Engineer: The target is a bacterial thioesterase.

Target sequence: MLSREQIKFRDSFSSSLKQRLFYFKNLPMALISGIKLIRLDEEKSVAEVPYRWRNKNPFKSMYFAVLSMAAELSTGAPALLALKGTNADVVLIIVGLKANFVKKATTKITFTCEDFAVFSQALPQLREVNDTVEVTAKTIGKDANDDEVANFEFTWSFKLRS

Starting minibinder sequence: GEEEMAELFARARGIMQQFVPAFESPEVAELAANVYSLKDFEKLLKKARKQAKKLGTEPANEALEVFEELYEVLKALEAELSQ

Computed backbone of the complex, before any changes:
């Protein structure tokens, strides 16, 4: 069950304008690419990235770095949601990723991560200052025909600062 | 405050510079480099819309979309800060 702070965080992304303001201030590459978080709850985190001229590589497929940003957002959102369940000062950083590109990405791509519970269950391991825990989350990108185009694993490191 | 809005306009100018070449227009380039207010931005958008329509290219149309997005975000932020 989500805490009051977690519900507040989740609901802050329900507004397209609030999300876009957040990106402009904190993550301008997401604003420019048009990446959107369209669902965030205990079961799923879903990010979309549009197929636009600015997101294409020279071969008319979506640029892999743009796909990677959307995939990252889909795993990072549940990581941040899990952190909002704690009062601790925790630094969060990516320490690894693995990707497989399975099919040419030529439509809007939707990344779905189902791993909130893995983050939520790992955070209690942070007991003392400088404790770290690593969590690997999976996300699958599908095109407009519901075909998988890519899959990613992101390893997030949480470090307790105080 | 006024200092916070100045920084947000500077960020918008920096982003716009990456898209300016798509308009193939020295006038759009000059206007984009000189956006310090919503009024400056509106002047830029008037010219950018005309230029994108003239070119009809995908890069110009998408650059215009970015400019329009930045304007709407800055307008919303200015309204919040003036309360």
């Amino acid at each position: 069950m989500l805490s009051r702070e977690q519900i507040k965080f989740r609901d802050s992304f329900s507004s397209s304008l609030k999300q876009r303001l957040f990106y402009f201030k904190n993550l301008p590459m997401a604003l420019i690419s048009g990446i959107k978080l369209i669902r965030l709850d205990e079961e799923k985190s879903v990010a979309e990235v549009p197929y636009r001229w600015r997101n294409k590589n020279p071969f008319k497929s979506m640029y892999f770095a743009v796909l990677s940003m959307a995939a990252e957002l889909s795993t990072g959102a549940p990581a941040l949601l899990a952190l909002k369940g704690t009062n601790a000062d925790v630094v969060l950083i990516i320490v690894g990723l693995k990707a497989n590109f399975v099919k040419k990405a030529t439509t809007k791509i939707t990344f779905t991560c189902e791993d909130f519970a893995v983050f939520s269950q790992a955070l209690p391991q942070l007991r003392e200052v400088n404790d770290t825990v690593e969590v690997t989350a999976k996300t699958i990108g599908k095109d407009a025909n519901d075909d998988e185009v890519a899959n990613f694993e992101f390893t997030w490191s949480f470090k307790l600062r105080s | 405050g006024e200092e916070e809005m100045a920084e947000l306009f500077a960020r918008a100018r920096g982003i716009m510079q990456q898209f300016v070449p798509a308009f193939e227009s020295p006038e759009v380039a000059e206007l984009a480099a000189n956006v310090y207010s919503l009024k400056d931005f509106e002047k830029l958008l008037k010219k950018a819309r005309k230029q994108a329509k003239k070119l009809g290219t995908e890069p110009a149309n998408e650059a215009l979309e970015v400019f329009e997005e930045l304007y709407e975000v800055l307008k919303a932020l200015e309204a919040e800060l003036s309360q």

Analyst: All structures and binding effects discussed here are computed predictions, not experimental measurements.

Engineer: The first trial makes two changes in the binder's helix 4, Pro59Leu and Val66Trp. How does it compare with the start?

Analyst: It ranks worse, so the start remains the baseline. Binder Pro59 originally rests against target Trp53, and Val66 against target Arg54. The variant has no reliably predicted binding position. Tryptophan may be too bulky there, but either change could be responsible.

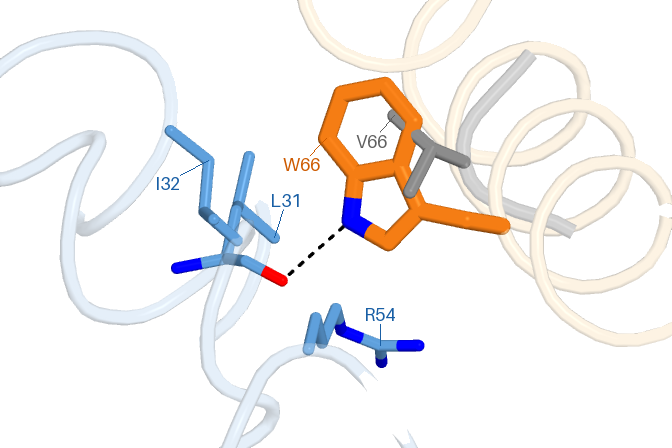
Val66Trp, with the old side chain in gray, the new one in orange, and target Leu31, Ile32 and Arg54 in blue. Throughout, dashed lines are the polar contacts of just the one model drawn; some don't hold up in repeat predictions, and the text doesn't count them.

Engineer: What about Leu74Tyr, further along helix 4?

Analyst: Predicted affinity is lower. The leucine lies against target Phe24, and with tyrosine the modelled complex becomes uncertain. A larger, stiffer side chain ending in a hydroxyl probably fits this nonpolar contact less well.

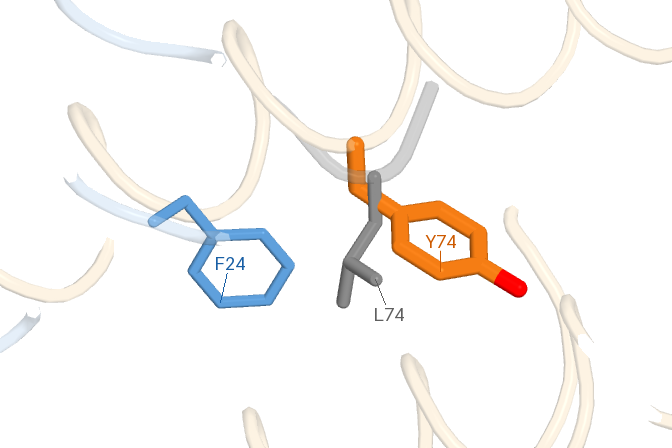
Leu74Tyr beside target Phe24.

Engineer: And Arg11Ile in helix 1, together with Glu65Tyr in helix 4?

Analyst: The calculation disfavors the pair. In the baseline, binder Arg11 leans on target Phe24 and hydrogen-bonds to the backbone of Phe24 and Lys25, while binder Glu65 forms a salt bridge with target Arg54. The variant yields no dependable arrangement to inspect. Neither replacement can reproduce the original polar interaction, so both plausibly contribute.

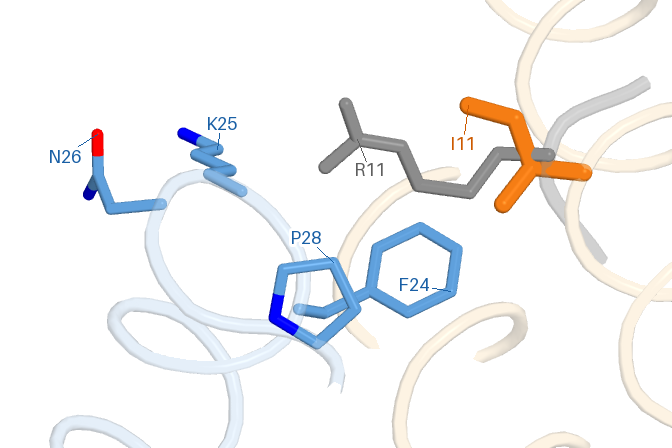
Arg11Ile with target Phe24, Lys25, Asn26 and Pro28.

Engineer: How does Glu62Asp, in helix 4, fare?

Analyst: It outperforms the start in silico and becomes the baseline. Both acids touch target Trp53, form a salt bridge with target Arg54 and hydrogen-bond to that arginine's backbone. Aspartate gives up the contact with target Arg52 and the hydrogen bond to the Trp53 backbone, but now nestles against Arg54. Being a methylene shorter, it may hold the same charge in place with less flexibility to lose.

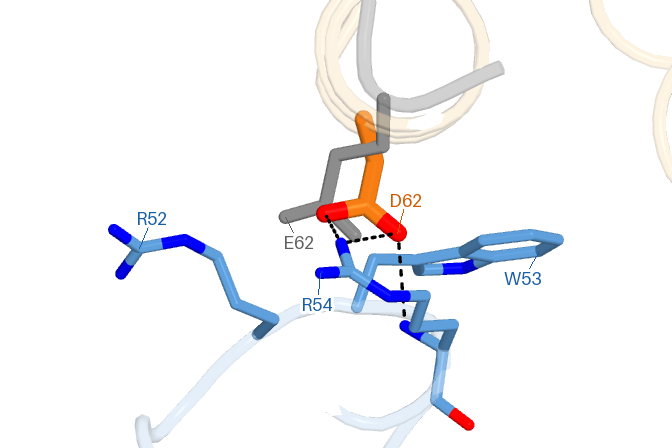
Glu62Asp with target Arg52, Trp53 and Arg54.

Engineer: What does Val66Glu do on that baseline?

Analyst: Predicted affinity is far lower. Valine sits against target Arg54, whereas the glutamate variant cannot be placed on the target with confidence. An acid near arginine sounds attractive, but this position probably needs to cover nonpolar surface, and burying a charge would be costly.

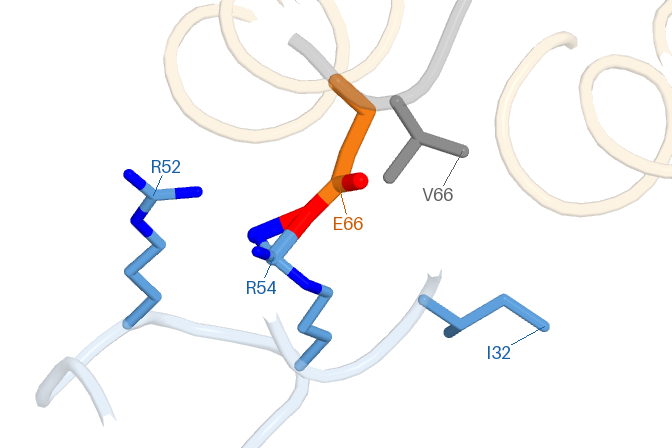
Val66Glu with target Ile32, Arg52 and Arg54.

Engineer: And Val66Leu at the same position?

Analyst: That is favored by the calculation, and Leu66 joins Asp62 in the baseline. Leucine keeps the contact with target Arg54, and its longer reach may cover the hydrocarbon stretch of that side chain better. Nearby, binder Asp62 gains contact with target Arg52, while binder Glu65 loses its salt bridge to Arg54.

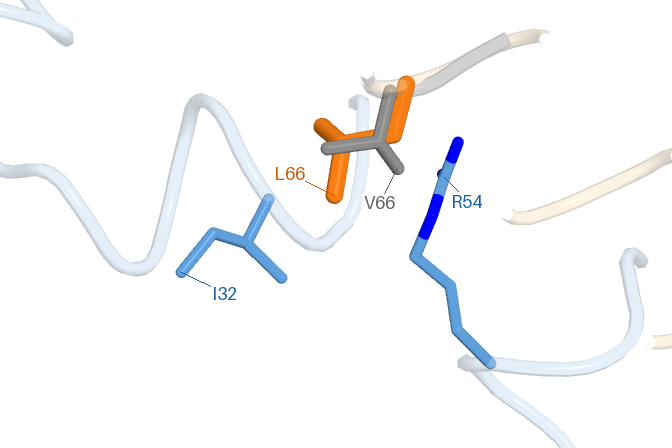
Val66Leu with target Ile32 and Arg54.

Engineer: The next trial combines Glu58Thr and Glu65Asp, both in helix 4. What happens?

Analyst: It underperforms the baseline in silico. Binder Glu58 lies against target Trp53 and pairs with the charge of target Lys56; threonine loses that salt bridge and only grazes Trp53. Binder Glu65 merely brushes target Arg52 and Arg54, and aspartate makes no lasting contact. Binder Val73 also slips off target Leu21. The loss at position 58 looks the likelier cause, though the trial does not separate the changes.

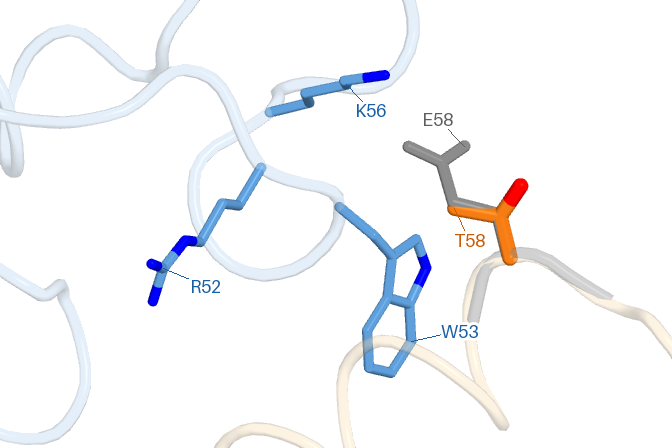
Glu58Thr with target Arg52, Trp53 and Lys56.

Engineer: What about Leu8Met in helix 1?

Analyst: It ranks about the same, and the baseline keeps leucine. Either side chain meets target Phe24, although binder Leu77 loses its own contact with that ring in the variant. Position 8 seems to accept both of these similarly sized hydrophobic residues.

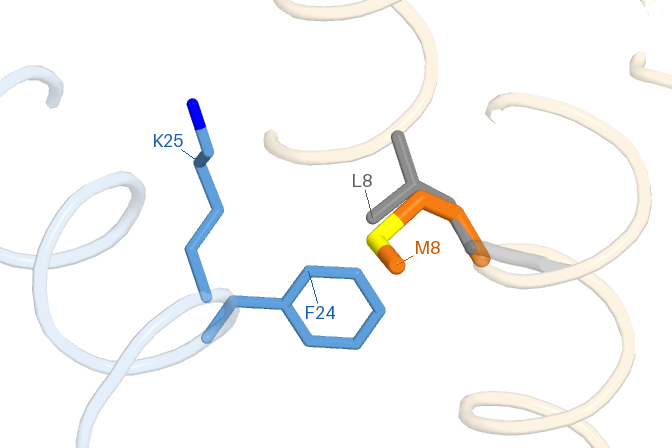
Leu8Met with target Phe24 and Lys25.

Engineer: How do Phe19Glu in helix 1 and Glu80Asp in helix 4 do together?

Analyst: They rank far worse. Binder Phe19 fits against target Ile32, Trp53 and Arg54 in the baseline, but glutamate hardly reaches Trp53. Neither acid at position 80 holds a contact with the target, so losing the aromatic ring is the probable cause. A new salt bridge from binder Glu4 to target Lys25 does not compensate.

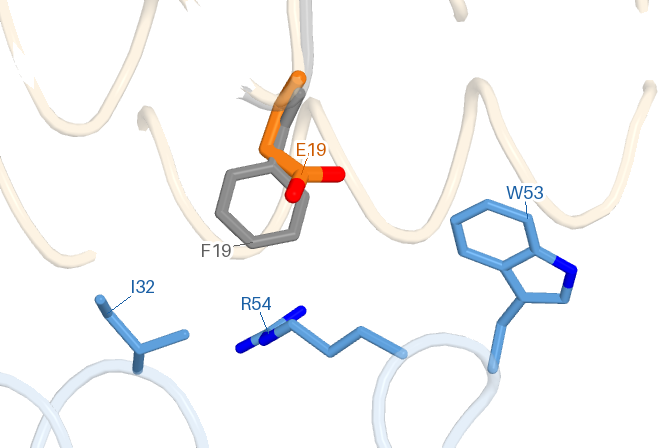
Phe19Glu with target Ile32, Trp53 and Arg54.

Engineer: What is the result for Val73Trp in helix 4?

Analyst: It is strongly disfavored by the calculation. Valine sits among target Arg20, Leu21 and Phe24, and tryptophan trades Leu21 for target Leu31. Binder Ile15 and Leu77 both come away from Phe24, and binder Asp62 from target Arg52, although binder Glu4 pairs with target Lys25. Such scattered losses suggest that the large ring pushes the surrounding interface out of position.

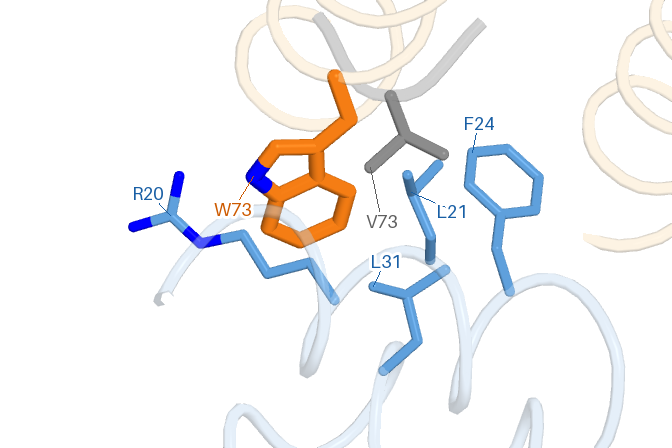
Val73Trp with target Arg20, Leu21, Phe24 and Leu31.

Engineer: And Phe19Arg, combined with Leu70Ile in helix 4?

Analyst: Predicted affinity is lower. Arginine at 19 still meets target Trp53, but loses the ring's packing against target Ile32 and Arg54 and puts a positive charge close to Arg54. Position 70 touches target Phe24 either way, while binder Asp62 loses contact with target Arg52. Lost packing and charge repulsion at 19 are the likeliest explanation, without ruling out a cost from isoleucine.

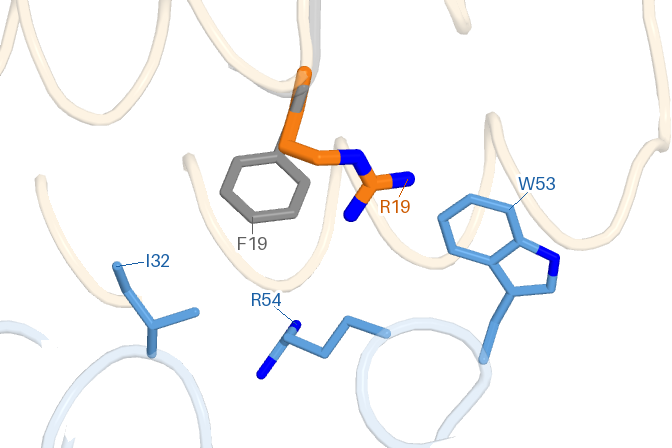
Phe19Arg with target Ile32, Trp53 and Arg54.

Engineer: How about Ala76Leu, toward the end of helix 4?

Analyst: It ranks worse. Alanine touches target Leu17 and Leu21, whereas leucine keeps only Leu17. The salt bridge between binder Glu4 and target Lys25 appears here too. The chains may approach too closely at this spot to accommodate extra hydrophobic bulk.

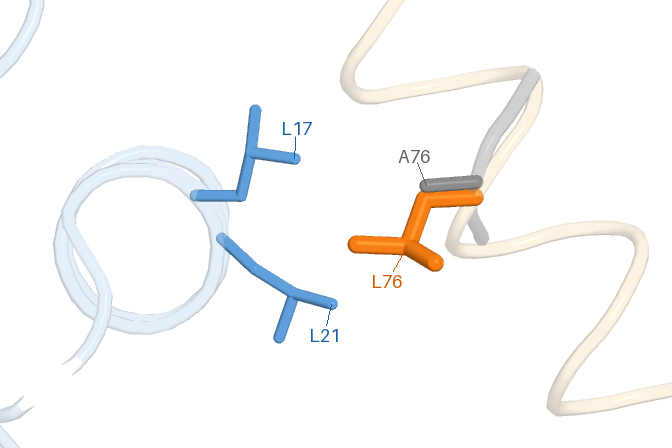
Ala76Leu with target Leu17 and Leu21.

Engineer: Back in helix 1, what does Arg11Thr do on its own?

Analyst: It underperforms in silico. Threonine stays against target Phe24, but the hydrogen bonds to the backbone of target Phe24 and Lys25 disappear. Its hydroxyl can donate a hydrogen bond, yet presumably cannot reach as far as the tip of arginine.

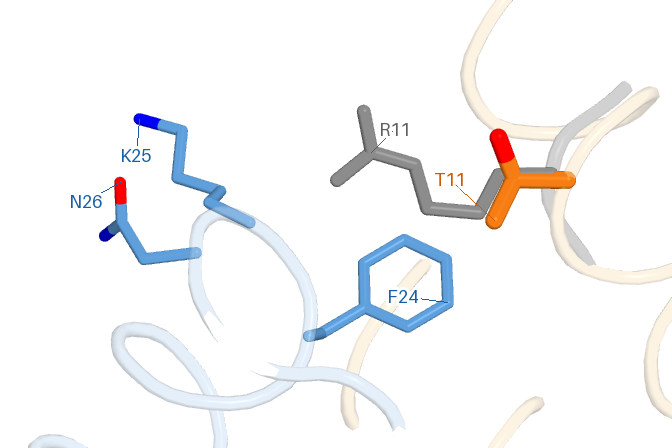
Arg11Thr with target Phe24, Lys25 and Asn26.

Engineer: And Arg11Ser?

Analyst: The calculation disfavors that as well. Serine loses the same hydrogen bonds and only skims target Phe24. Together with threonine, and consistent with the paired isoleucine trial, this suggests that the position needs both length and hydrogen-bond donors.

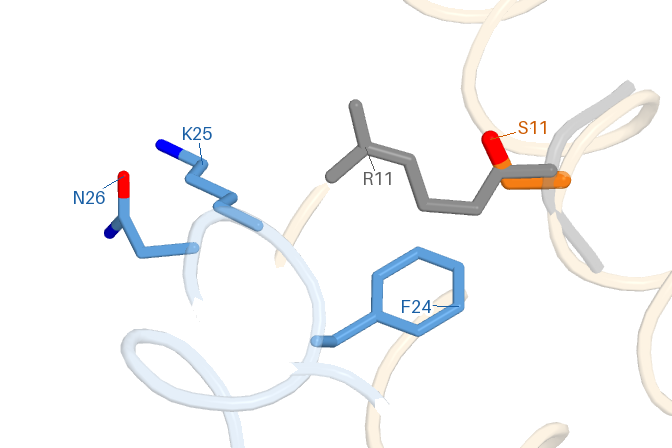
Arg11Ser with target Phe24, Lys25 and Asn26.

Engineer: What happens with Ala63Thr and Glu69Thr, both in helix 4?

Analyst: Predicted affinity is higher, and both enter the baseline. Binder Ala63 has no persistent contact, and threonine there just brushes target Trp53. Position 69 only grazes target Arg20 and Leu31, before and after. Binder Glu65 regains its salt bridge with target Arg54, which may help, but the changed residues' own contacts do not explain the gain, and neither can be credited alone.

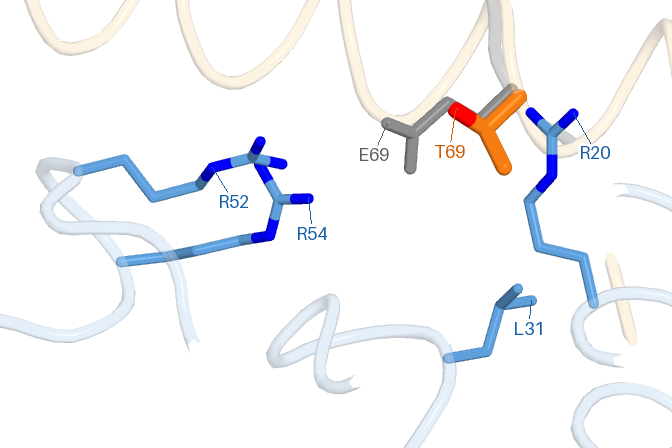
Glu69Thr with target Arg20, Leu31, Arg52 and Arg54.

Engineer: Which design ranks best overall?

Analyst: The one carrying Glu62Asp, Ala63Thr, Val66Leu and Glu69Thr. It ranks far better than the start, and its interface is predicted with confidence.

Its sequence: GEEEMAELFARARGIMQQFVPAFESPEVAELAANVYSLKDFEKLLKKARKQAKKLGTEPANDTLELFETLYEVLKALEAELSQ

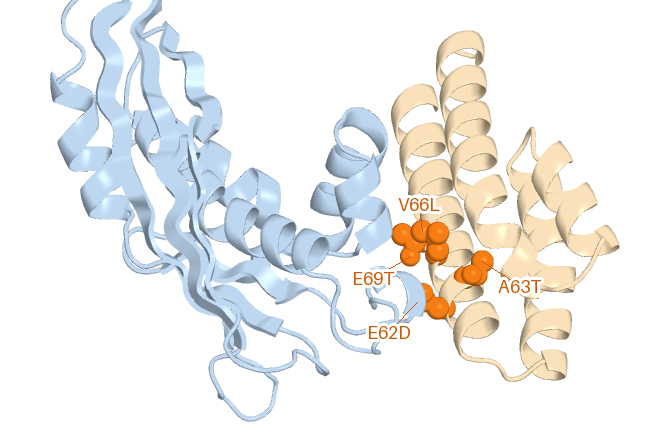
The whole final complex, with the target in pale blue, the binder in pale orange and the side chains that differ from the start as orange spheres.

Engineer: So what does this target want from a binder?

Analyst: The predictions favor a closely fitted hydrophobic surface around target Phe24, supplied by binder Leu8, Ala12, Ile15, Leu70, Val73, Leu74 and Leu77, with a small Ala76 against target Leu17 and Leu21. Methionine is tolerated at 8. At 11 they favor arginine, which reaches the backbone of target Phe24 and Lys25.

Around target Arg52, Trp53, Arg54 and Lys56, they favor acids alongside nonpolar packing. Binder Glu58 pairs with Lys56, and the short Asp62 and longer Glu65 pair with the arginines. Binder Pro59 rests on Trp53, Leu66 on Arg54, and Phe19 on Arg54 and target Ile32. Threonines at 63 and 69 are favored as a pair.

The calculations argue against extra bulk at 73, 74 and 76, short side chains at 11, and an acid at 66. Charge at 19 also looks unfavorable, although that evidence comes only from paired changes. Even beside this positively charged patch, the predictions favor keeping the packing positions hydrophobic.